The target is a SnoaL-like protein from Actinomycetes.

Target sequence: MREKLAVVDPQAAPLAGAAAPQTAFTAGQAGDAGCDRCVAELTVAGEEFDRAFAERDYDKFISFFINENATGLGADGTVGMNRDAWGRILREYFDEPTWTLHVTPIKSVVQNCVSGQILEVVRFDSADTTITFVHVTCWLRDHDRWRVVLQTEAGPLQDTEALLAQVAAQQEAAIR

Starting binder sequence: SDEELERKAREMARAMAERSGNDSLEDLVDSIISDPEHREKLFRIIRRHAKRGDGGSDMAYKELVALANELRRR

A model of the two together, with the target as the first chain:
Amino acid sequence: MREKLAVVDPQAAPLAGAAAPQTAFTAGQAGDAGCDRCVAELTVAGEEFDRAFAERDYDKFISFFINENATGLGADGTVGMNRDAWGRILREYFDEPTWTLHVTPIKSVVQNCVSGQILEVVRFDSADTTITFVHVTCWLRDHDRWRVVLQTEAGPLQDTEALLAQVAAQQEAAIR
Amino acid sequence: SDEELERKAREMARAMAERSGNDSLEDLVDSIISDPEHREKLFRIIRRHAKRGDGGSDMAYKELVALANELRRR
Repeated sequence: MREKLAVVDPQAAPLAGAAAPQTAFTAGQAGDAGCDRCVAELTVAGEEFDRAFAERDYDKFISFFINENATGLGADGTVGMNRDAWGRILREYFDEPTWTLHVTPIKSVVQNCVSGQILEVVRFDSADTTITFVHVTCWLRDHDRWRVVLQTEAGPLQDTEALLAQVAAQQEAAIR
Repeated sequence: SDEELERKAREMARAMAERSGNDSLEDLVDSIISDPEHREKLFRIIRRHAKRGDGGSDMAYKELVALANELRRR
């Protein structure tokens, strides 16, 4: 099998990557108490992110996003192609005083203490409706802080009792 | 007026349908209007979102779909 011509460009990257401590050495550390700490820190960051939204602290909420290239996907298929566009899509929630937010965690996952994902069931109680959806956020660790790179939503869900029962059953099985 | 609120609800559903590609949203509104209890909730939802224009919004979409789901469950 002959080698592809595009291989040259990937070879240039190894010089910078070879100097970085994110290779096999980092992977070894990710399998110890340090990895548990990263998951715990991501979990706390996710709770603070959700709290900023629930408290209508727009500036704090926006500060969780890693940079202007962060993106979002709304439940109606609307796409925030950058942080400011996504913030504008969500701005109405911060201006509406009548809703409350309740979060049931599903899962927090970390890879090599560099990236992570949080899955949650979110119950959004407005004056006239109860809205339940699955909230998925993707994170990167930037120095000592977890930052959001993508926020997505799926729903509204028709039946939340079955989903919440499934989550509880999965969590009990994991404890075992 | 009730006629005005119904018209705004259908206009909003049309805008959302065009944005999402789901043409069933106007039918959802018609189903909600046909049930007096849910119709009143719909009118309150439309009044809350009227300031943001006739195109609908992410929050309005979620409320509309959630209201339709409540109707299906009973």

All complexes described here are modeled, and every outcome is a prediction drawn from them rather than a measurement.

Predicted affinity for the target improves after Arg52Ser. In the starting binder, this loop arginine lies against target Glu92 and forms a salt bridge with it, whereas serine only grazes that residue. Nearby, binder Met59 loses a backbone hydrogen bond to Glu92 but reaches target Trp99, and the backbone of binder Asp58 bonds to target Asp76. The shorter side chain may let the adjoining helix 4 settle more favorably. This candidate becomes the incumbent, the design on which further replacements are made.

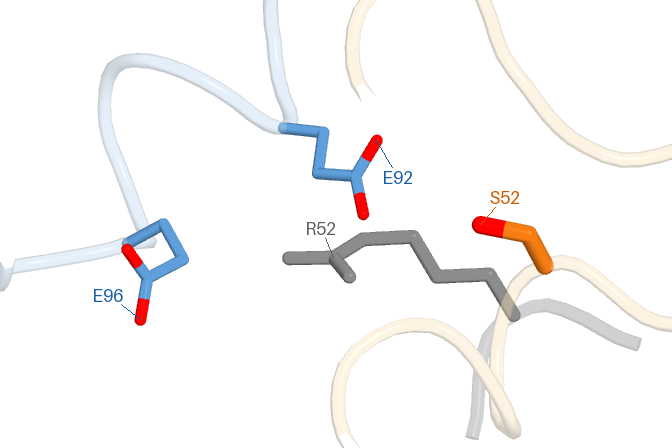
Arg52Ser is shown near target Glu92 and Glu96, with the old side chain gray, the new one orange and target residues blue. In every panel, a dashed line is a polar contact in that particular model; a bond that most other predictions lack is treated as absent in the text.

Under Met59Arg/Glu63Leu/Ala66Gly/Glu70Tyr, modeled binding is far worse. In the incumbent's helix 4, Met59 rests among target Tyr93, Trp99 and Phe124, Glu63 hydrogen-bonds to target Ser126, Ala66 meets target Thr129 and Ile131, and Glu70 is peripheral. The candidate cannot be placed reliably, so its contacts are unknown. Putting a charge into the aromatic patch may be costly, but no single replacement can be blamed.

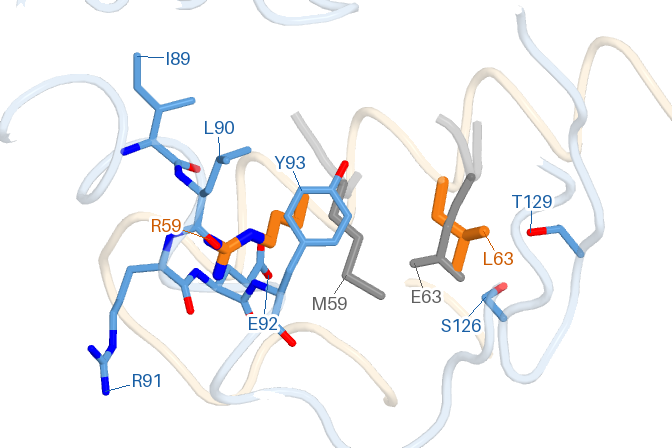
Met59Arg and Glu63Leu are laid onto the incumbent's pose near target Glu92, Tyr93, Ser126 and Thr129.

With Met59Tyr, the complex is predicted to form more readily. Tyrosine keeps the methionine's packing against target Tyr93, Glu96, Trp99 and Phe124, along with its backbone hydrogen bond to Tyr93. It adds contact with target Glu92 and a hydrogen bond to Glu96. A ring tipped with a hydroxyl plausibly suits an aromatic patch with an acidic rim. The replacement is carried forward.

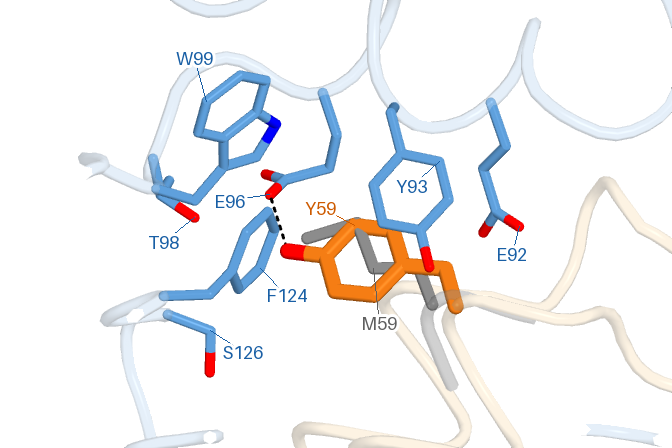
Met59Tyr is shown among target Glu92, Tyr93, Glu96, Trp99 and Phe124.

Taken as a set, Phe43Leu/Lys51Asn/Asp58Asn/Ala66Gly appears to favor binding in the model. Asp58, early in binder helix 4, holds a negative charge close to target Asp76 and Glu153. Asparagine, similar in shape but neutral, hydrogen-bonds to both acids and keeps the bond to target Tyr93. Binder position 43 has no lasting contact before or after, position 51 loses only marginal ones, and Gly66 gives up most of the packing against target Thr129 and Ile131. Relief of repulsion is the likeliest explanation, although Asp58Asn is not tested alone. All four replacements enter the incumbent.

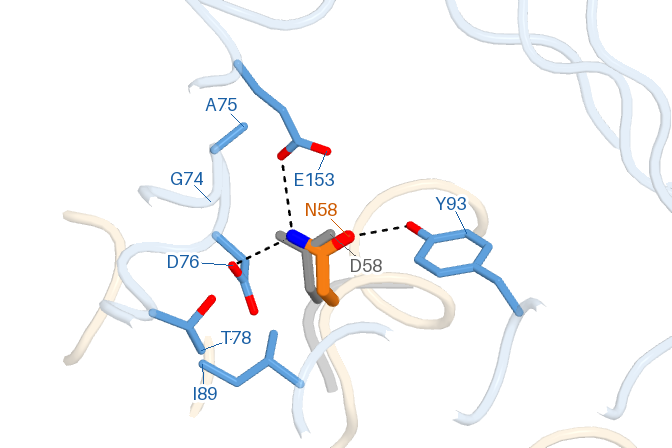
Asp58Asn is shown with target Asp76, Tyr93 and Glu153.

If the binder undergoes Lys62Phe, its complex is expected to form far less readily. From helix 4, the lysine lays its hydrocarbon stem against target Phe124, Ile131 and Phe133, while its amine bonds to target Tyr93 and pairs with Glu153. Phenylalanine retains the nonpolar contacts but makes neither polar interaction. Despite its hydrophobic lining, this site seems to need a positive charge.

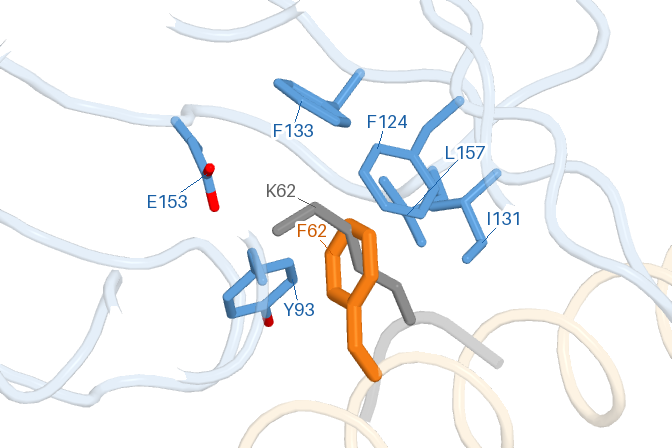
Lys62Phe is shown among target Tyr93, Phe124, Ile131, Phe133 and Glu153.

The Arg19Tyr variant's engagement with the target is predicted to fade. Arg19, in binder helix 1, forms a salt bridge with target Asp76 and hydrogen-bonds to its backbone. Tyrosine merely leans on target Gly77 and Thr78, which apparently does not repay the loss of that polar grip.

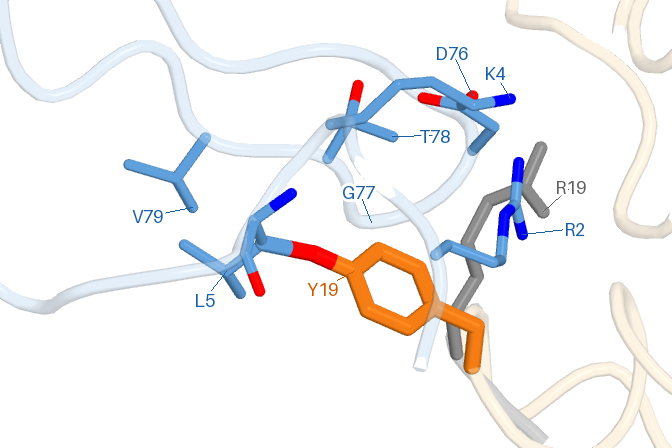
Arg19Tyr is shown beside target Asp76, Gly77 and Thr78.

Computed affinity after Arg48Met is greatly reduced. Arg48, in binder helix 3, lies against target Glu96 and pairs with target Asp128. Methionine does neither and only brushes target Glu92. Binder Arg44 also loses its salt bridge to Asp128, suggesting that the charge at position 48 helps hold this stretch of helix against the acidic loop.

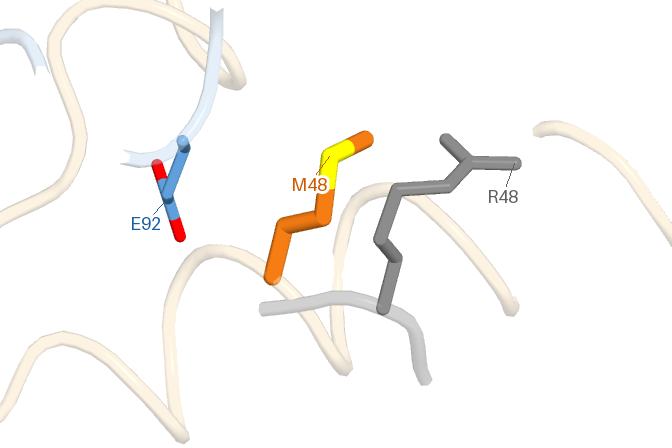
Arg48Met is shown near target Glu92, with the old binder laid onto the new pose.

Under Ser57His/Asn58Gln/Glu63Gln/Gly66Tyr, predicted binding is much worse. Binder His57 bonds to target Glu92 through its backbone, where serine used its side chain. The longer Gln58 keeps a hydrogen bond to target Asp76 but loses those to Tyr93 and Glu153. Binder Gln63 moves from target Ser126 to Thr129, and binder Tyr66 settles against target Thr129 and Thr130. The pattern suggests a displaced helix 4, without identifying which replacement is responsible.

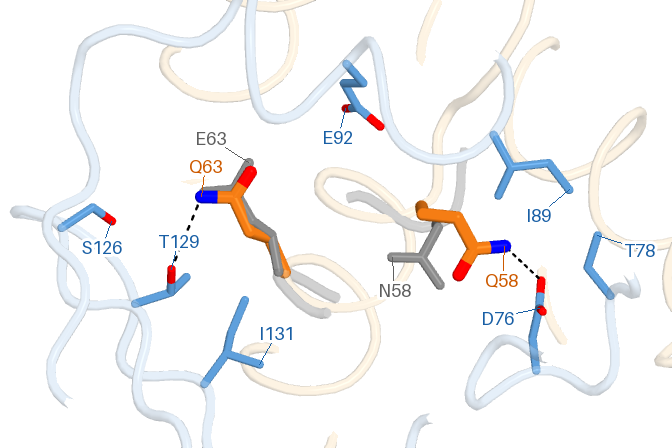
Asn58Gln and Glu63Gln are shown with target Asp76, Ile89, Glu92, Ser126 and Thr129.

With Arg19Ile/Ser57Lys/Tyr61Arg/Arg73Gln, the modeled complex forms far less readily. Binder Ile19 has no lasting hold on the target, and Lys57 trades a side-chain bond to target Glu92 for a backbone one. Binder Arg61 keeps contact with target Asp76 but leaves Ala75 and Leu157. Binder Gln73 exchanges a salt bridge to target Asp159 for bonds to the backbone of Leu157 and Gln158. Lost ion pairs and lost packing may both contribute.

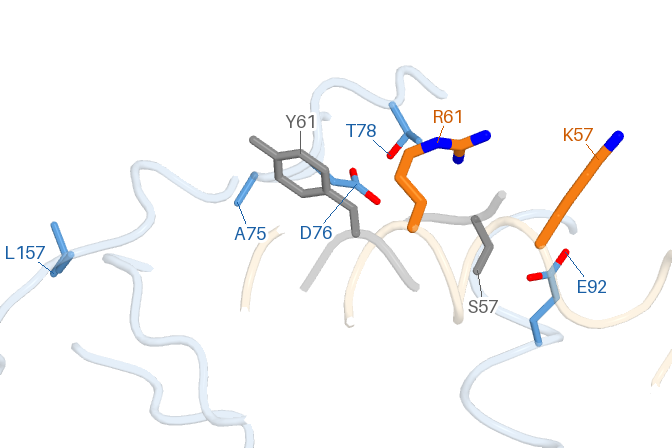
Tyr61Arg and Ser57Lys are shown with target Ala75, Asp76, Glu92 and Leu157.

Taken on its own, Tyr61Arg appears to strongly disfavor binding in the model. The helix 4 tyrosine spans target Ala75, Asp76 and Leu157, whereas arginine engages only Asp76. It gains a salt bridge there, but binder Arg19 loses its own. The arginines may be competing for the same carboxylate, so the ring's packing is surrendered for little return.

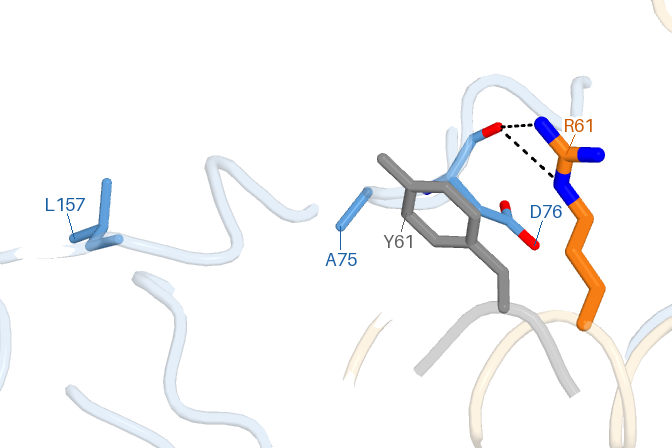
Tyr61Arg is shown beside target Ala75, Asp76 and Leu157.

If the binder undergoes Arg48Leu, its complex is predicted to form much less readily. Leucine hardly reaches target Glu92 and Glu96 and cannot pair with Asp128. Binder Arg44 and Ile45 also lose contact with that aspartate. Flexible methionine and branched leucine thus fare alike, pointing to a need for arginine's charge and reach.

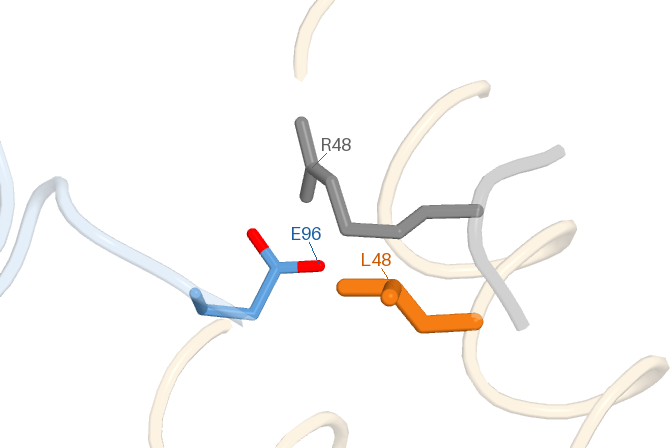
Arg48Leu is shown near target Glu96, with the old binder laid onto the new pose.

The Tyr59Leu variant's engagement is expected to weaken. Leucine still touches target Glu92, Tyr93, Glu96 and Phe124, but it falls short of Trp99 and lacks the hydrogen bonds to Tyr93 and Glu96. Hydrophobic character alone seems insufficient to make full use of this patch.

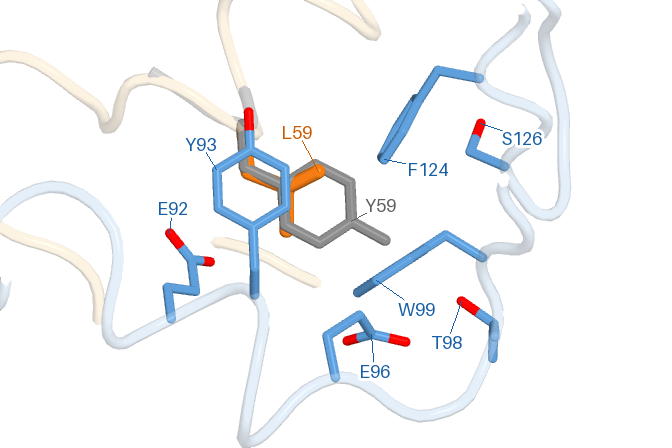
Tyr59Leu is shown among target Tyr93, Glu96, Trp99 and Phe124.

Predicted affinity after Asn58Tyr is reduced. The ring packs broadly, reaching target Gly74, Ala75 and Leu90, and it hydrogen-bonds to target Glu153 and the backbone of Ala75. However, the asparagine's bonds to target Asp76 and Tyr93 disappear, as does the backbone bond from binder Tyr59 to Tyr93. Wider contact apparently cannot replace a compact polar network.

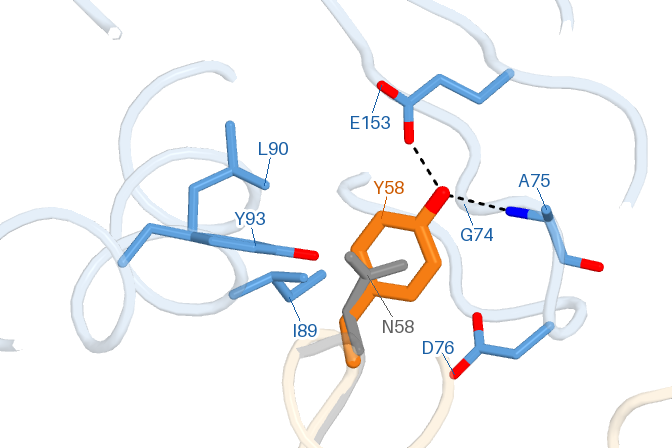
Asn58Tyr is shown with target Ala75, Asp76, Leu90, Tyr93 and Glu153.

Under Arg19Lys/Ser52Arg/Asn58Asp/Gly66Ala, computed binding is far worse. Binder Lys19 keeps the salt bridge to target Asp76 but loses arginine's packing and its bond to the target backbone. The other replacements restore starting residues: Arg52 now pairs with target Glu96, Ala66 meets target Ile131, and Asp58 again sits close to target Asp76 and Glu153. Renewed repulsion would agree with the earlier results, though its share cannot be separated from the rest.

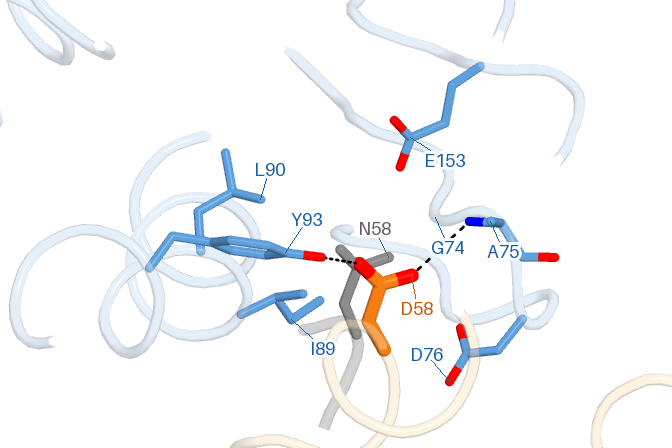
Asn58Asp is shown with target Ala75, Asp76, Tyr93 and Glu153.

With Met16Ser, the complex is expected to form less readily. Either side chain at this helix 1 position only skims target Asp76, although binder Arg19 shifts its packing from Asp76 to target Gly77. The direct contacts do not explain the decline.

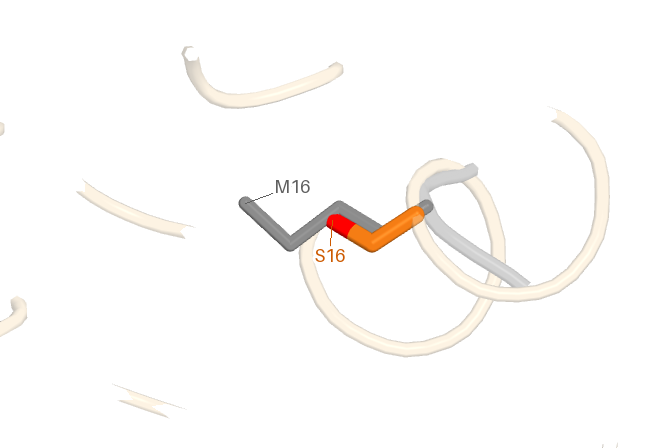
Met16Ser is shown with no target residue close enough to be drawn.

By itself, Tyr59His appears to disfavor modeled binding. The smaller, more polar ring stays against target Tyr93, Glu96 and Phe124, but loses Glu92, Trp99 and the tyrosine's hydrogen bonds. As with leucine, the likely shortcoming is a failure to reach Trp99 while bonding to the rim of the patch.

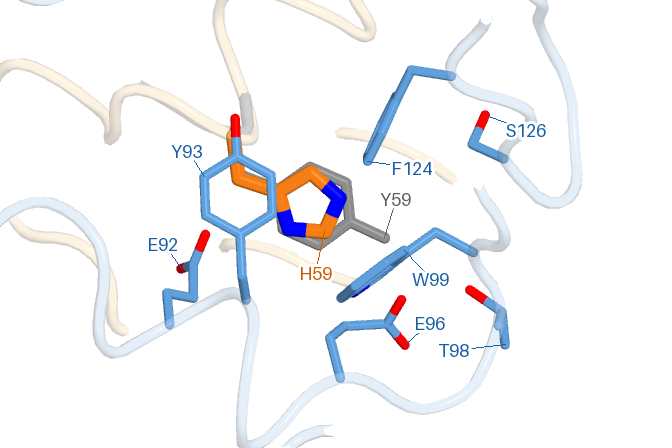
Tyr59His is shown among target Glu92, Tyr93, Glu96, Trp99 and Phe124.

If the binder undergoes Ser20Trp/Ile45His/Glu63Ser/Arg73Tyr, its complex is predicted to form far less readily. In the incumbent, Ser20 touches target Asp76, Ile45 touches target Asp128, Glu63 bonds to target Ser126, and Arg73 pairs with target Asp159. No dependable arrangement emerges for the candidate, so crowding by tryptophan and loss of the ion pair remain conjectures.

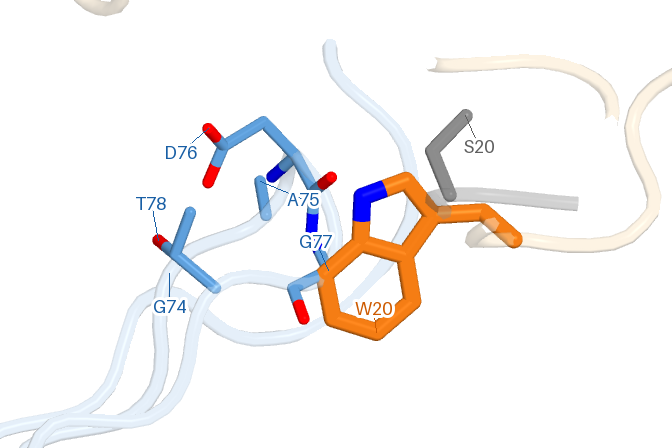
Ser20Trp is laid onto the incumbent's pose near target Ala75, Asp76, Gly77 and Thr78.

The best design overall is the fourth candidate, which carries Phe43Leu/Lys51Asn/Arg52Ser/Asp58Asn/Met59Tyr/Ala66Gly. It is predicted to bind far better than the starting binder, and its interface is modeled with confidence.

Final binder sequence: SDEELERKAREMARAMAERSGNDSLEDLVDSIISDPEHREKLLRIIRRHANSGDGGSNYAYKELVGLANELRRR

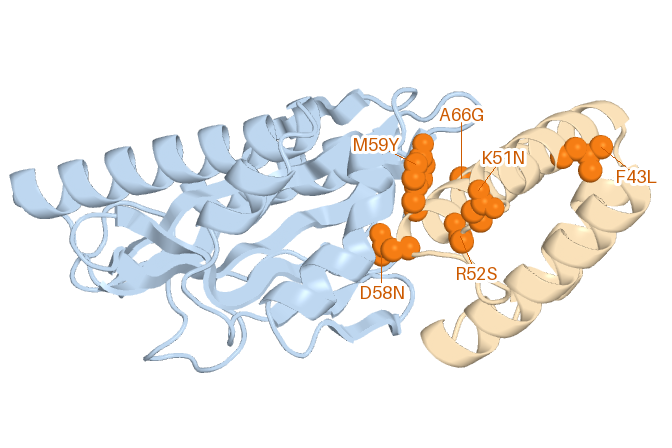
The whole final complex is shown with the target pale blue, the binder pale orange and the side chains that differ from the start as orange spheres.

The predictions favor a binder that covers the target's aromatic patch while satisfying the acids around it. Binder helix 4 carries the center of the interface. Position 58 does best with a small neutral amide between target Asp76 and Glu153, and position 59 with a tyrosine that reaches target Trp99 and bonds to Glu96. Position 61 favors a tyrosine across target Ala75 and Leu157, and position 62 a lysine that crosses nonpolar surface to target Glu153. On the flanks, binder Arg19 holds target Asp76, while binder Arg48, accompanied by Arg44, holds target Asp128. Serine is preferred to arginine at binder position 52, and methionine to serine at 16.

The predictions argue against removing the positive charge at binder position 19, 48 or 62, shrinking Tyr59, and placing a bulky ring, or probably an acid, at position 58. Nor do they reward positive charge indiscriminately on this acidic surface: arginine at binder position 52 or 61 forms a salt bridge, yet fares worse than the neutral serine or tyrosine.